User: One aspartate stands out on the surface of profilin from Entamoeba. It sits in a loop, a charged spot beside a greasy patch built mostly on strands. Suppose a nanobody is docked there by modelling. These are the two chains, numbered straight through from the first residue rather than by an antibody scheme.
Target, profilin: MSVIWEEPIYRFVVGPHKGNGGAICGNDGGVWGRSETLDISFEEARACSRIFYHPTTALPFSLSGVSFEVKSISEDETVNWITAKSPKYKCGCTLVETGTGYVIGYYDSPITEEENLKATLQLARHVTERGY
Starting nanobody: QVQLQESGGGLVQAGDSLRLSCTTSGSTSSIYAVGWFRQAPGEEREFGASINIYGGTNYADSVKGRFTISRDNAKNTVYLQMNSLKAEDTAVYYCAATRNVFTRIEEFYKYWGQGTQVTVSS

Folding the sequences together gives this model.
């Protein structure tokens, strides 16, 4: 994992306590960086990228084998994002599209969906501003 | 290798308080969280509480408001303060450690203590 990809995850998501873990991924299933605590397989990362290409089929996905269901699919003028929840464990995540991939913020109580969404959007903006 | 040792269990009456301790030793630098699980006779082991390296805590609904998890890093010890104990809290209490963010999921806890018995008589 490259320090260039791991440092922003800690700076925007984990360090400010707006997420317990995070990742920066390419659309091909490449995990470019992640917090040490969030393990994501190639197949999981590739499946997550497909949600942005097939938004009408909001299929469930997994992180570390933990199942998540898409709660919302949203966009503004500049970015697409997804919020999701694990129905079994009541934890959540935010996926935000970038120019060449997407970023993930993961959270559990007491961190809120709104806090995690804001932080994950900031991470995605950082990645996009660097040309990715 | 990480070793965990529970202490502080015993027999108490309903309404009493008890504090459990979990001391960690060994190669602890990769541990993300310590959690407490409990197993009542004839039941599956269940999550009770966890504390991560950032001080963030989580509780099962059944203990929230009555149990408090805390950490003393100087002593490498995690405490579970159990107040307003009920007969249904009777169980073997285990501390465990995980490297993973999914702190409520027993299967991600790689290192386990031997357990300490807590018995709450009515």
């Amino acid at each position: 994992m490259s320090v260039i990809w791991e440092e922003p995850i800690y700076r925007f998501v984990v360090g400010p306590h707006k997420g317990n873990g995070g990742a920066i991924c390419g659309n091909d299933g490449g995990v470019w960086g992640r917090s040490e605590t969030l393990d994501i397989s190639f197949e999981e990362a590739r499946a997550c990228s497909r949600i942005f290409y097939h938004p009408t089929t909001a299929l469930p996905f997994s992180l570390s084998g933990v199942s998540f269901e898409v709660k919302s699919i949203s966009e503004d003028e500049t970015v697409n994002w997804i919020t999701a929840k694990s129905p079994k464990y009541k934890c959540g995540c935010t996926l935000v599209e970038t120019g060449t991939g997407y970023v993930i913020g993961y959270y559990d109580s007491p961190i809120t969906e709104e806090e995690n969404l804001k932080a994950t959007l900031q991470l995605a903006r950082h990645v996009t501003e660097r040309g990715y | 290798q990480v070793q965990l040792q529970e202490s502080g269990g015993g027999l108490v009456q309903a309404g009493d308080s008890l504090r459990l301790s979990c001391t960690t030793s060994g190669s602890t630098s990769s541990i993300y969280a310590v959690g407490w699980f409990r197993q009542a006779p004839g039941e599956e082991r269940e999550f009770g509480a966890s504390i991560n390296i950032y001080g963030g805590t989580n509780y099962a609904d059944s203990v929230k408001g009555r149990f408090t998890i805390s950490r003393d890093n100087a002593k490498n010890t995690v405490y579970l303060q159990m107040n307003s104990l009920k007969a249904e809290d009777t169980a073997v209490y285990y501390c465990a450690a995980t490297r993973n963010v999914f702190t409520r999921i027993e299967e991600f806890y790689k290192y386990w203590g031997q357990g300490t018995q807590v018995t709450v008589s009515s």
How does the nanobody meet that aspartate and its surroundings?

Expert: The aspartate is the target's D108, and the binder's R104, in CDR3, forms a salt bridge with it. Next to R104, F102 fills the greasy patch, touching the target's L38, L63, S64, V66, F68 and Y106. V101 pairs backbone to backbone with T37, F108 rests on S64 and V66, and I105 covers Y89. From CDR1, Y32 hydrogen-bonds to N20 and leans on T37. From CDR2, Y54 meets V14 and H17, while N58 hydrogen-bonds to the backbone of S109. Structures and outcomes here are computed: every change in binding is a prediction, not a measurement, and whether any of these designs really binds is unknown.

User: Take Y32F + F102P + T103V + F108Y first. That alters the CDR1 tyrosine and three CDR3 positions, including the phenylalanine in the greasy patch. What happens?

Expert: Predicted affinity decreases, so the starting nanobody remains the working design. Y32F removes the hydroxyl at a position that hydrogen-bonds to N20, F108Y adds one beside S64 and V66, and T103 only grazes D108 to begin with. The model settles on no reliable placement for the variant, so its new contacts can't be read. A likely contributor is F102P, since proline is smaller than phenylalanine and has no aromatic ring, but four changes together can't be separated.

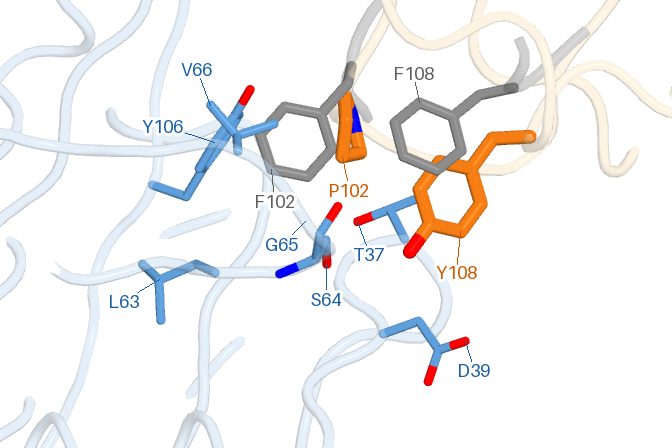
F102P and F108Y near the target's T37, L63, S64, V66 and Y106, with the old side chains gray, the new ones orange and the target blue. In every panel, a dashed line is a polar contact in that particular model; the text counts only contacts that most of the models share.

User: What about F102A alone? It leaves the rest of CDR3 as it was and cuts that phenylalanine back to a methyl group.

Expert: The modelled interface deteriorates, and the working design stays put. This variant isolates the position: F102 touches six target residues, from L38 to Y106, and alanine is probably too small to replace that greasy surface. The variant's own pose is uncertain, so the loss can't be traced contact by contact.

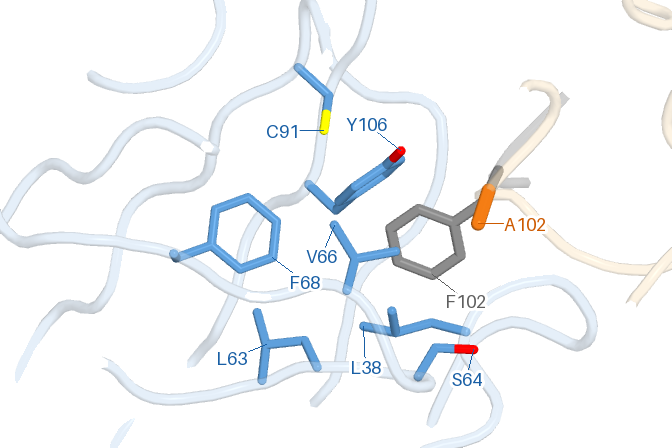
F102A beside the target's L38, L63, S64, V66, F68, C91 and Y106.

User: Now leave F102 alone and try Y54N + R104A + I105F. One change is in CDR2, and two are in CDR3, near D108 and Y89.

Expert: This variant ranks worse as well, and nothing is carried forward. In the working design Y54 rests on V14 and H17, R104 pairs with D108, and I105 covers Y89. Alanine has no charge to offer D108, which may well cost something. Still, the three changes arrive together and the model finds no dependable pose, so the blame can't be assigned.

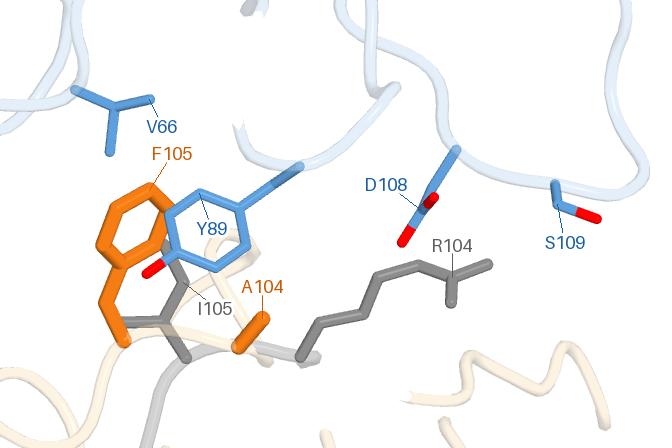
I105F and R104A near the target's V66, Y89, D108 and S109.

User: Consider N58L + F102I + I105F + F108I. It swaps a polar CDR2 residue for a greasy one and reshuffles the greasy side chains of CDR3.

Expert: Predicted affinity decreases again, and the working design is unchanged. N58L gives up a side chain that hydrogen-bonds to the backbone of S109, and leucine can't make that bond. F102I keeps the patch greasy but loses the aromatic ring, while I105F and F108I trade shapes over Y89 and over S64 and V66. With no trustworthy pose, the share of each change stays unknown.

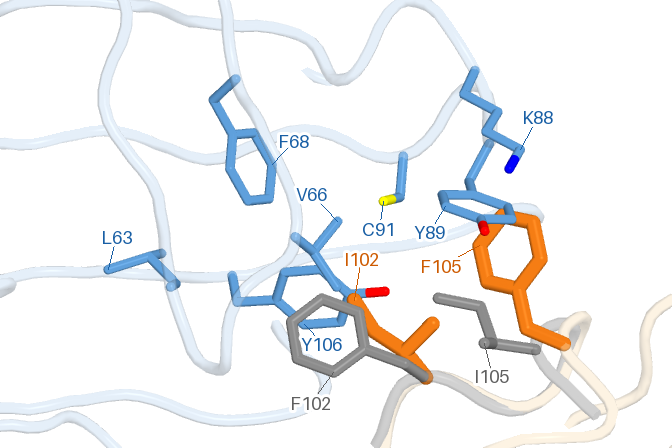
F102I and I105F, laid onto the earlier design's pose, near the target's L63, V66, F68, Y89 and Y106.

User: Next is N100T, a single change in CDR3. N100 has only light contact with the target's T37 and S64. Does it matter?

Expert: It matters a great deal: the modelled interface improves by a large margin, and N100T joins the working design. T100 itself still only brushes T37. The visible gains lie elsewhere, with new hydrogen bonds from N58 and R104 to S109, while F102 gives up its contacts with L63 and F68. The threonine may help indirectly, by altering how the loop sits, but the contacts don't fully explain so big a gain.

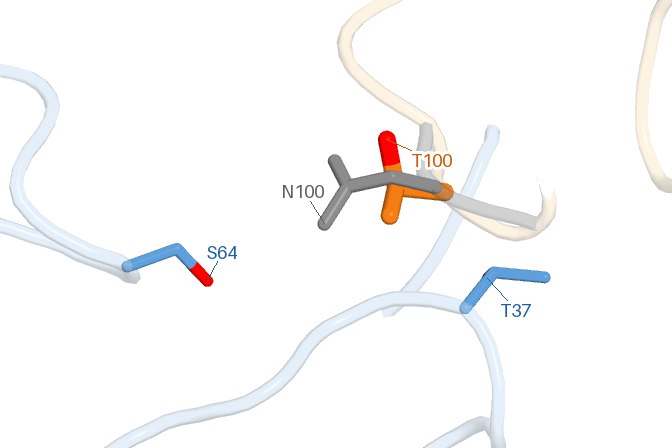
N100T near the target's T37 and S64.

User: From that working design, try R99E + V101W + R104Y. Two arginines go, and the valine paired with T37 becomes a tryptophan.

Expert: The variant falls far behind, so all three changes are dropped. V101 packs on N20, T37 and Y106, and tryptophan is much bulkier, so it may not fit the same space. R104Y also removes the positive charge that pairs with D108, whereas R99 merely touches T37. No reliable pose emerges, and the changes can't be told apart.

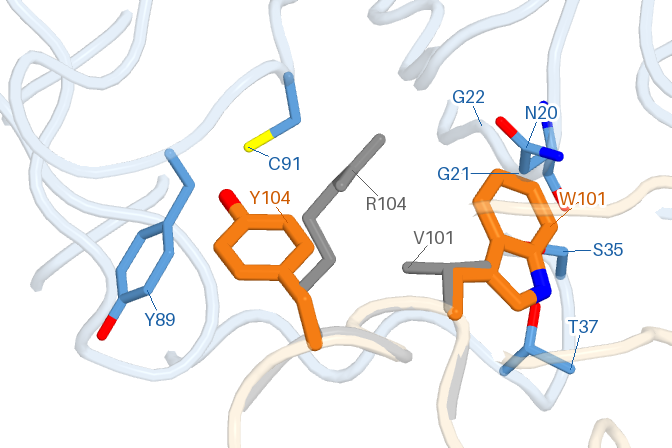
V101W and R104Y, laid onto the earlier design's pose, near the target's N20, T37, Y89 and C91.

User: And R104E alone, which reverses the charge facing D108?

Expert: Predicted affinity decreases sharply, and R104 stays. In the working design this arginine has both a salt bridge with D108 and a hydrogen bond to S109. Glutamate is negative, like D108, so repulsion is a reasonable inference. As a single change, it ties the loss to this position in this particular design, though the variant's pose is unclear.

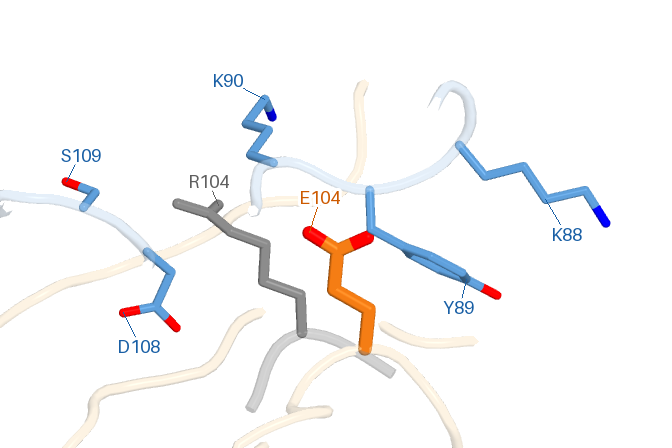
R104E near the target's K88, Y89, K90, D108 and S109.

User: What if R104E comes with S30R and F108K, adding positive charge in CDR1 and at the far end of CDR3?

Expert: The modelled interface deteriorates badly, and the working design holds. S30 has no steady contact with the target, and F108 rests on S64 and V66, where lysine would bring a charge. R104E gives up the D108 pairing here too, which fits its result on its own. What S30R and F108K contribute can't be judged, because no firm pose is found.

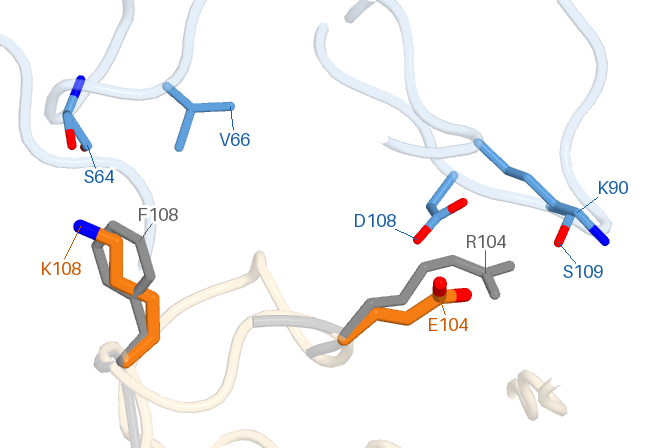
R104E and F108K, laid onto the earlier design's pose, near the target's S64, V66, K90, D108 and S109.

User: Keep R104, then, and test Y32R + Y54F + I105Y, spread across all three CDRs.

Expert: This one also ranks far worse, so none of it is kept. Y32 hydrogen-bonds to N20 and leans on T37, Y54 sits on V14 and H17, and I105 now covers both V66 and Y89. Tyrosine at 105 is larger and more polar than isoleucine, which may suit that spot poorly. The pose is unsettled and the three effects remain tangled.

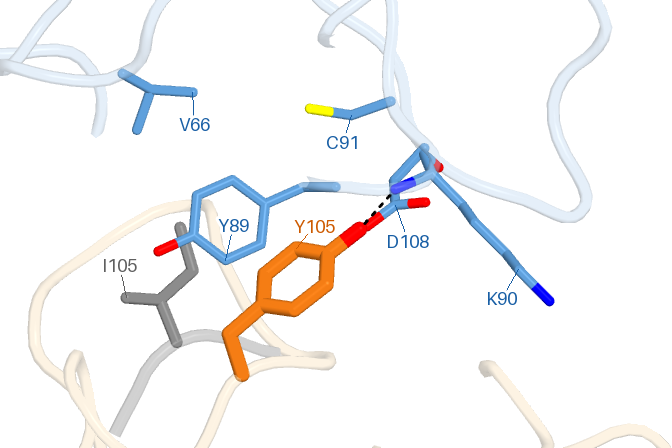
I105Y near the target's V66, Y89, K90, C91 and D108.

User: Here is a broader CDR3 variant: R99D + T100S + R104E + I105V. It brings back the glutamate at 104, with three neighbors altered as well.

Expert: Predicted affinity increases, and all four changes enter the working design. E104 no longer pairs with D108. It packs on Y89 and K90, and its side chain hydrogen-bonds to the backbone of K90, a lysine whose positive charge plausibly favors a glutamate nearby. V105 keeps Y89 but loses V66, while D99 and S100 only touch T37. Elsewhere, V101 gains L38 and a backbone hydrogen bond to Y106, Y59 gains a backbone hydrogen bond to K90, and N58 loses its bonds to S109. R104E fared badly alone, so its value seems to depend on its company, though which partner matters is not isolated.

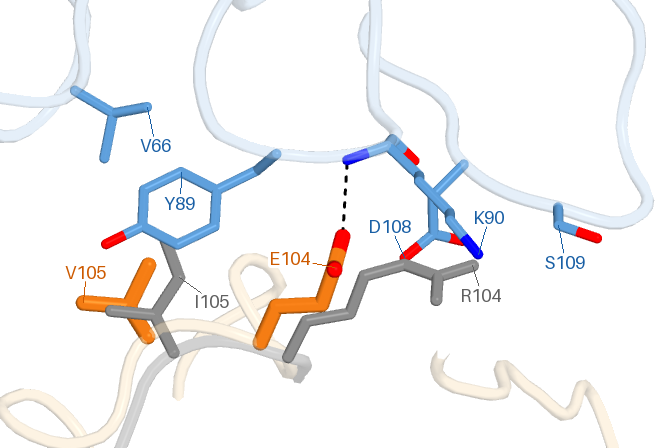
R104E and I105V near the target's V66, Y89, K90, D108 and S109.

User: That leaves D108 without its arginine. Try N52K + Y54D in CDR2, together with F108K in CDR3.

Expert: The modelled interface improves again, and the three changes are carried forward. N52 only grazed N20, but K52 forms a salt bridge with D108 and hydrogen-bonds to the backbone of S109. Opposite charges make that a sensible match. K108 trades the contact with V66 for a hydrogen bond to the backbone of S64, and D54 keeps only a light touch on H17. The new K52 contacts are the clearest gain, but the credit belongs to the set.

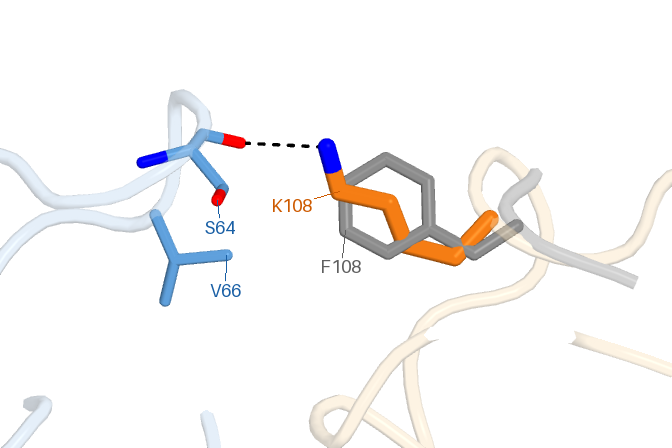
F108K near the target's S64 and V66.

User: Now Y59D + F102L + E104D: an acid in CDR2, a smaller greasy residue in the patch and a shorter acid at 104.

Expert: Predicted affinity decreases by a large margin, and the working design stands. L102 keeps S64, V66 and Y106 but loses L38, L63, F68 and C91. D104 merely touches Y89 and K90, without the hydrogen bond E104 makes, perhaps because aspartate is shorter. D59 still grazes K90. K108 gains a bond to S64, while K52 loses its bond to the backbone of S109. The losses fit the result but don't divide it among the changes.

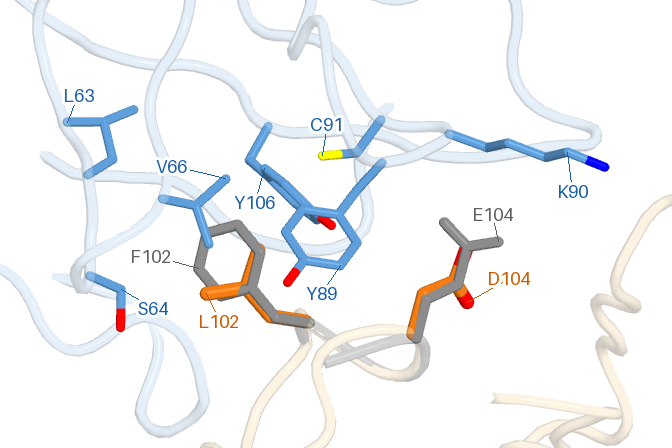
F102L and E104D near the target's L63, S64, V66, Y89, K90 and Y106.

User: How about D54Y + E104R + V105Y? Two of these restore residues from the starting nanobody.

Expert: The variant ranks far worse, so E104, V105 and D54 remain. E104 packs on Y89 and bonds to the backbone of K90, and arginine there would put a positive charge near a positive lysine. V105Y places a much larger side chain over Y89, while D54 has little contact to lose. Charge repulsion is a fair guess, but the pose is unresolved and the changes come as a group.

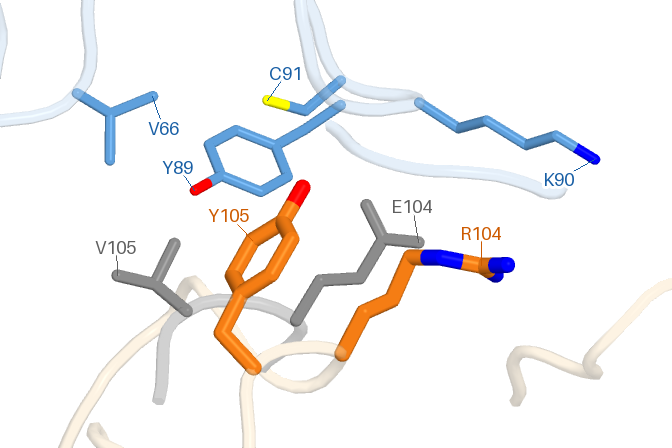
V105Y and E104R near the target's V66, Y89, K90 and C91.

User: Try F102L again, this time with Y32N + Y59G, which trims two tyrosines outside CDR3.

Expert: The modelled interface deteriorates strongly, and nothing is adopted. N32 still packs on T37, and G59 makes a backbone hydrogen bond to K90, so those positions keep some contact. L102 again loses L38, L63, F68 and C91, and K52 again loses its bond to the backbone of S109. The smaller, non-aromatic leucine probably fills the patch less well, though F102L is never tested alone.

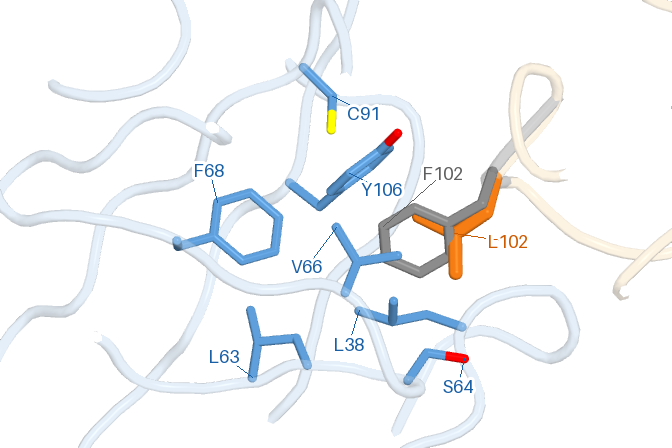
F102L near the target's L38, L63, S64, V66, F68, C91 and Y106.

User: And V105T by itself, a swap between side chains of similar size?

Expert: This ranks worse, and V105 stays. T105 still packs on Y89, so the listed contacts don't explain the drop. Threonine is more polar than valine, which may make it a poorer partner for the ring of Y89.

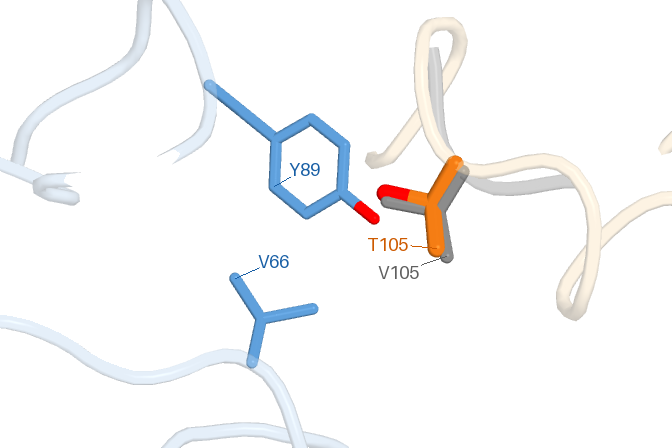
V105T near the target's V66 and Y89.

User: Then D99N + F102Y + K108I. The patch keeps an aromatic ring, but gains a hydroxyl, and two charges disappear.

Expert: Predicted affinity decreases greatly, and the working design is untouched. Tyrosine's hydroxyl may sit poorly in the greasy patch that F102 fills. Isoleucine can't make K108's side-chain hydrogen bond to the backbone of S64, and D99 only brushes E36 and T37. With no clear pose, the three can't be ranked by importance.

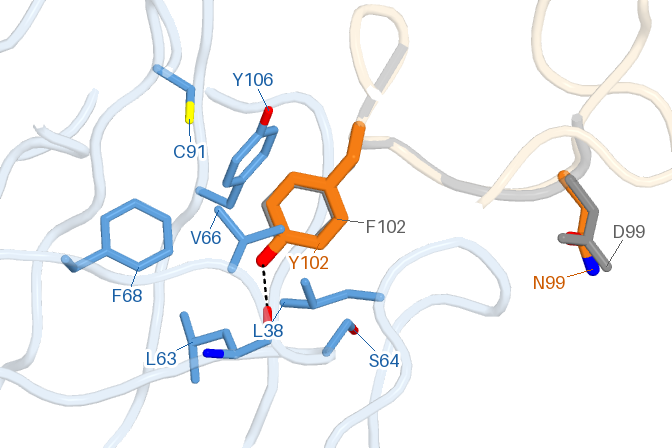
F102Y and D99N near the target's L38, L63, S64, V66, F68 and Y106.

User: Finally, Y32M + T57V + D99Y + V105L, which leans greasy across all three CDRs.

Expert: It ranks far worse and is not kept. Y32 packs on T37, V105 covers Y89, and T57 and D99 have only light contacts, with S109 and with E36 and T37. Replacing charged D99 with bulky tyrosine may hurt, but the pose is uncertain and the four changes aren't separated.

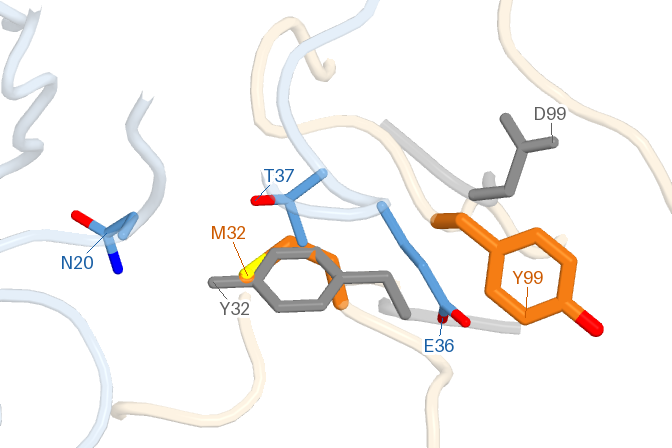
Y32M and D99Y near the target's N20, E36 and T37.

User: So which design comes out on top?

Expert: The one formed by N52K + Y54D + F108K, built on the earlier gains, is the overall best and ranks far better than the starting nanobody.
Final nanobody: QVQLQESGGGLVQAGDSLRLSCTTSGSTSSIYAVGWFRQAPGEEREFGASIKIDGGTNYADSVKGRFTISRDNAKNTVYLQMNSLKAEDTAVYYCAATDSVFTEVEEKYKYWGQGTQVTVSS

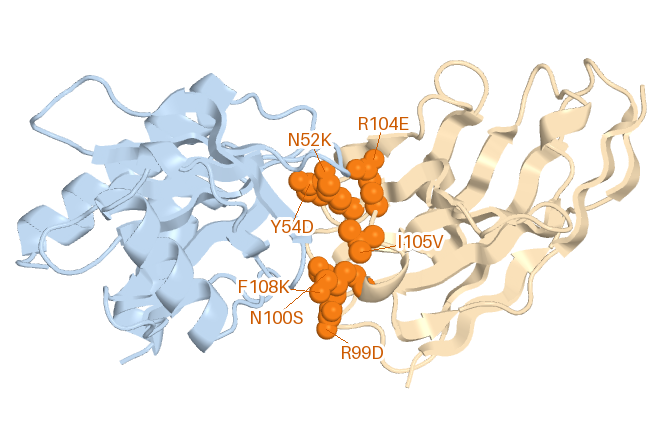
The whole final complex, with the target pale blue, the binder pale orange and the side chains that differ from the start as orange spheres.

User: What does this target want from a binder?

Expert: The predictions favor a large, greasy aromatic at 102, where phenylalanine fills the patch between L38 and Y106. Alanine loses on its own, and proline, isoleucine, leucine and tyrosine all lose in company. At 101, valine pairs with T37 along the backbone, and the one variant with tryptophan there fares badly. At 105, a compact aliphatic residue over Y89 is favored: isoleucine and valine both serve, threonine alone is worse, and variants carrying phenylalanine, tyrosine or leucine also lose.

Charge depends on context. D108 favors a positive partner, first R104 and later K52. With K52 facing D108, E104 can serve Y89 and K90, yet glutamate at 104 loses when introduced alone into the earlier design. At 108, lysine reaching S64 belongs to the best design, although it also appears in a losing variant. Y32 is best left as tyrosine on present evidence, since every variant that replaces it loses, always alongside other changes. Position 100 deserves attention despite its light contacts, because N100T alone brings a large predicted gain.

What the predictions disfavor is shrinking or adding polarity at 102, crowding 101 or 105, and leaving D108 without a positive partner unless the neighboring contacts are rebuilt.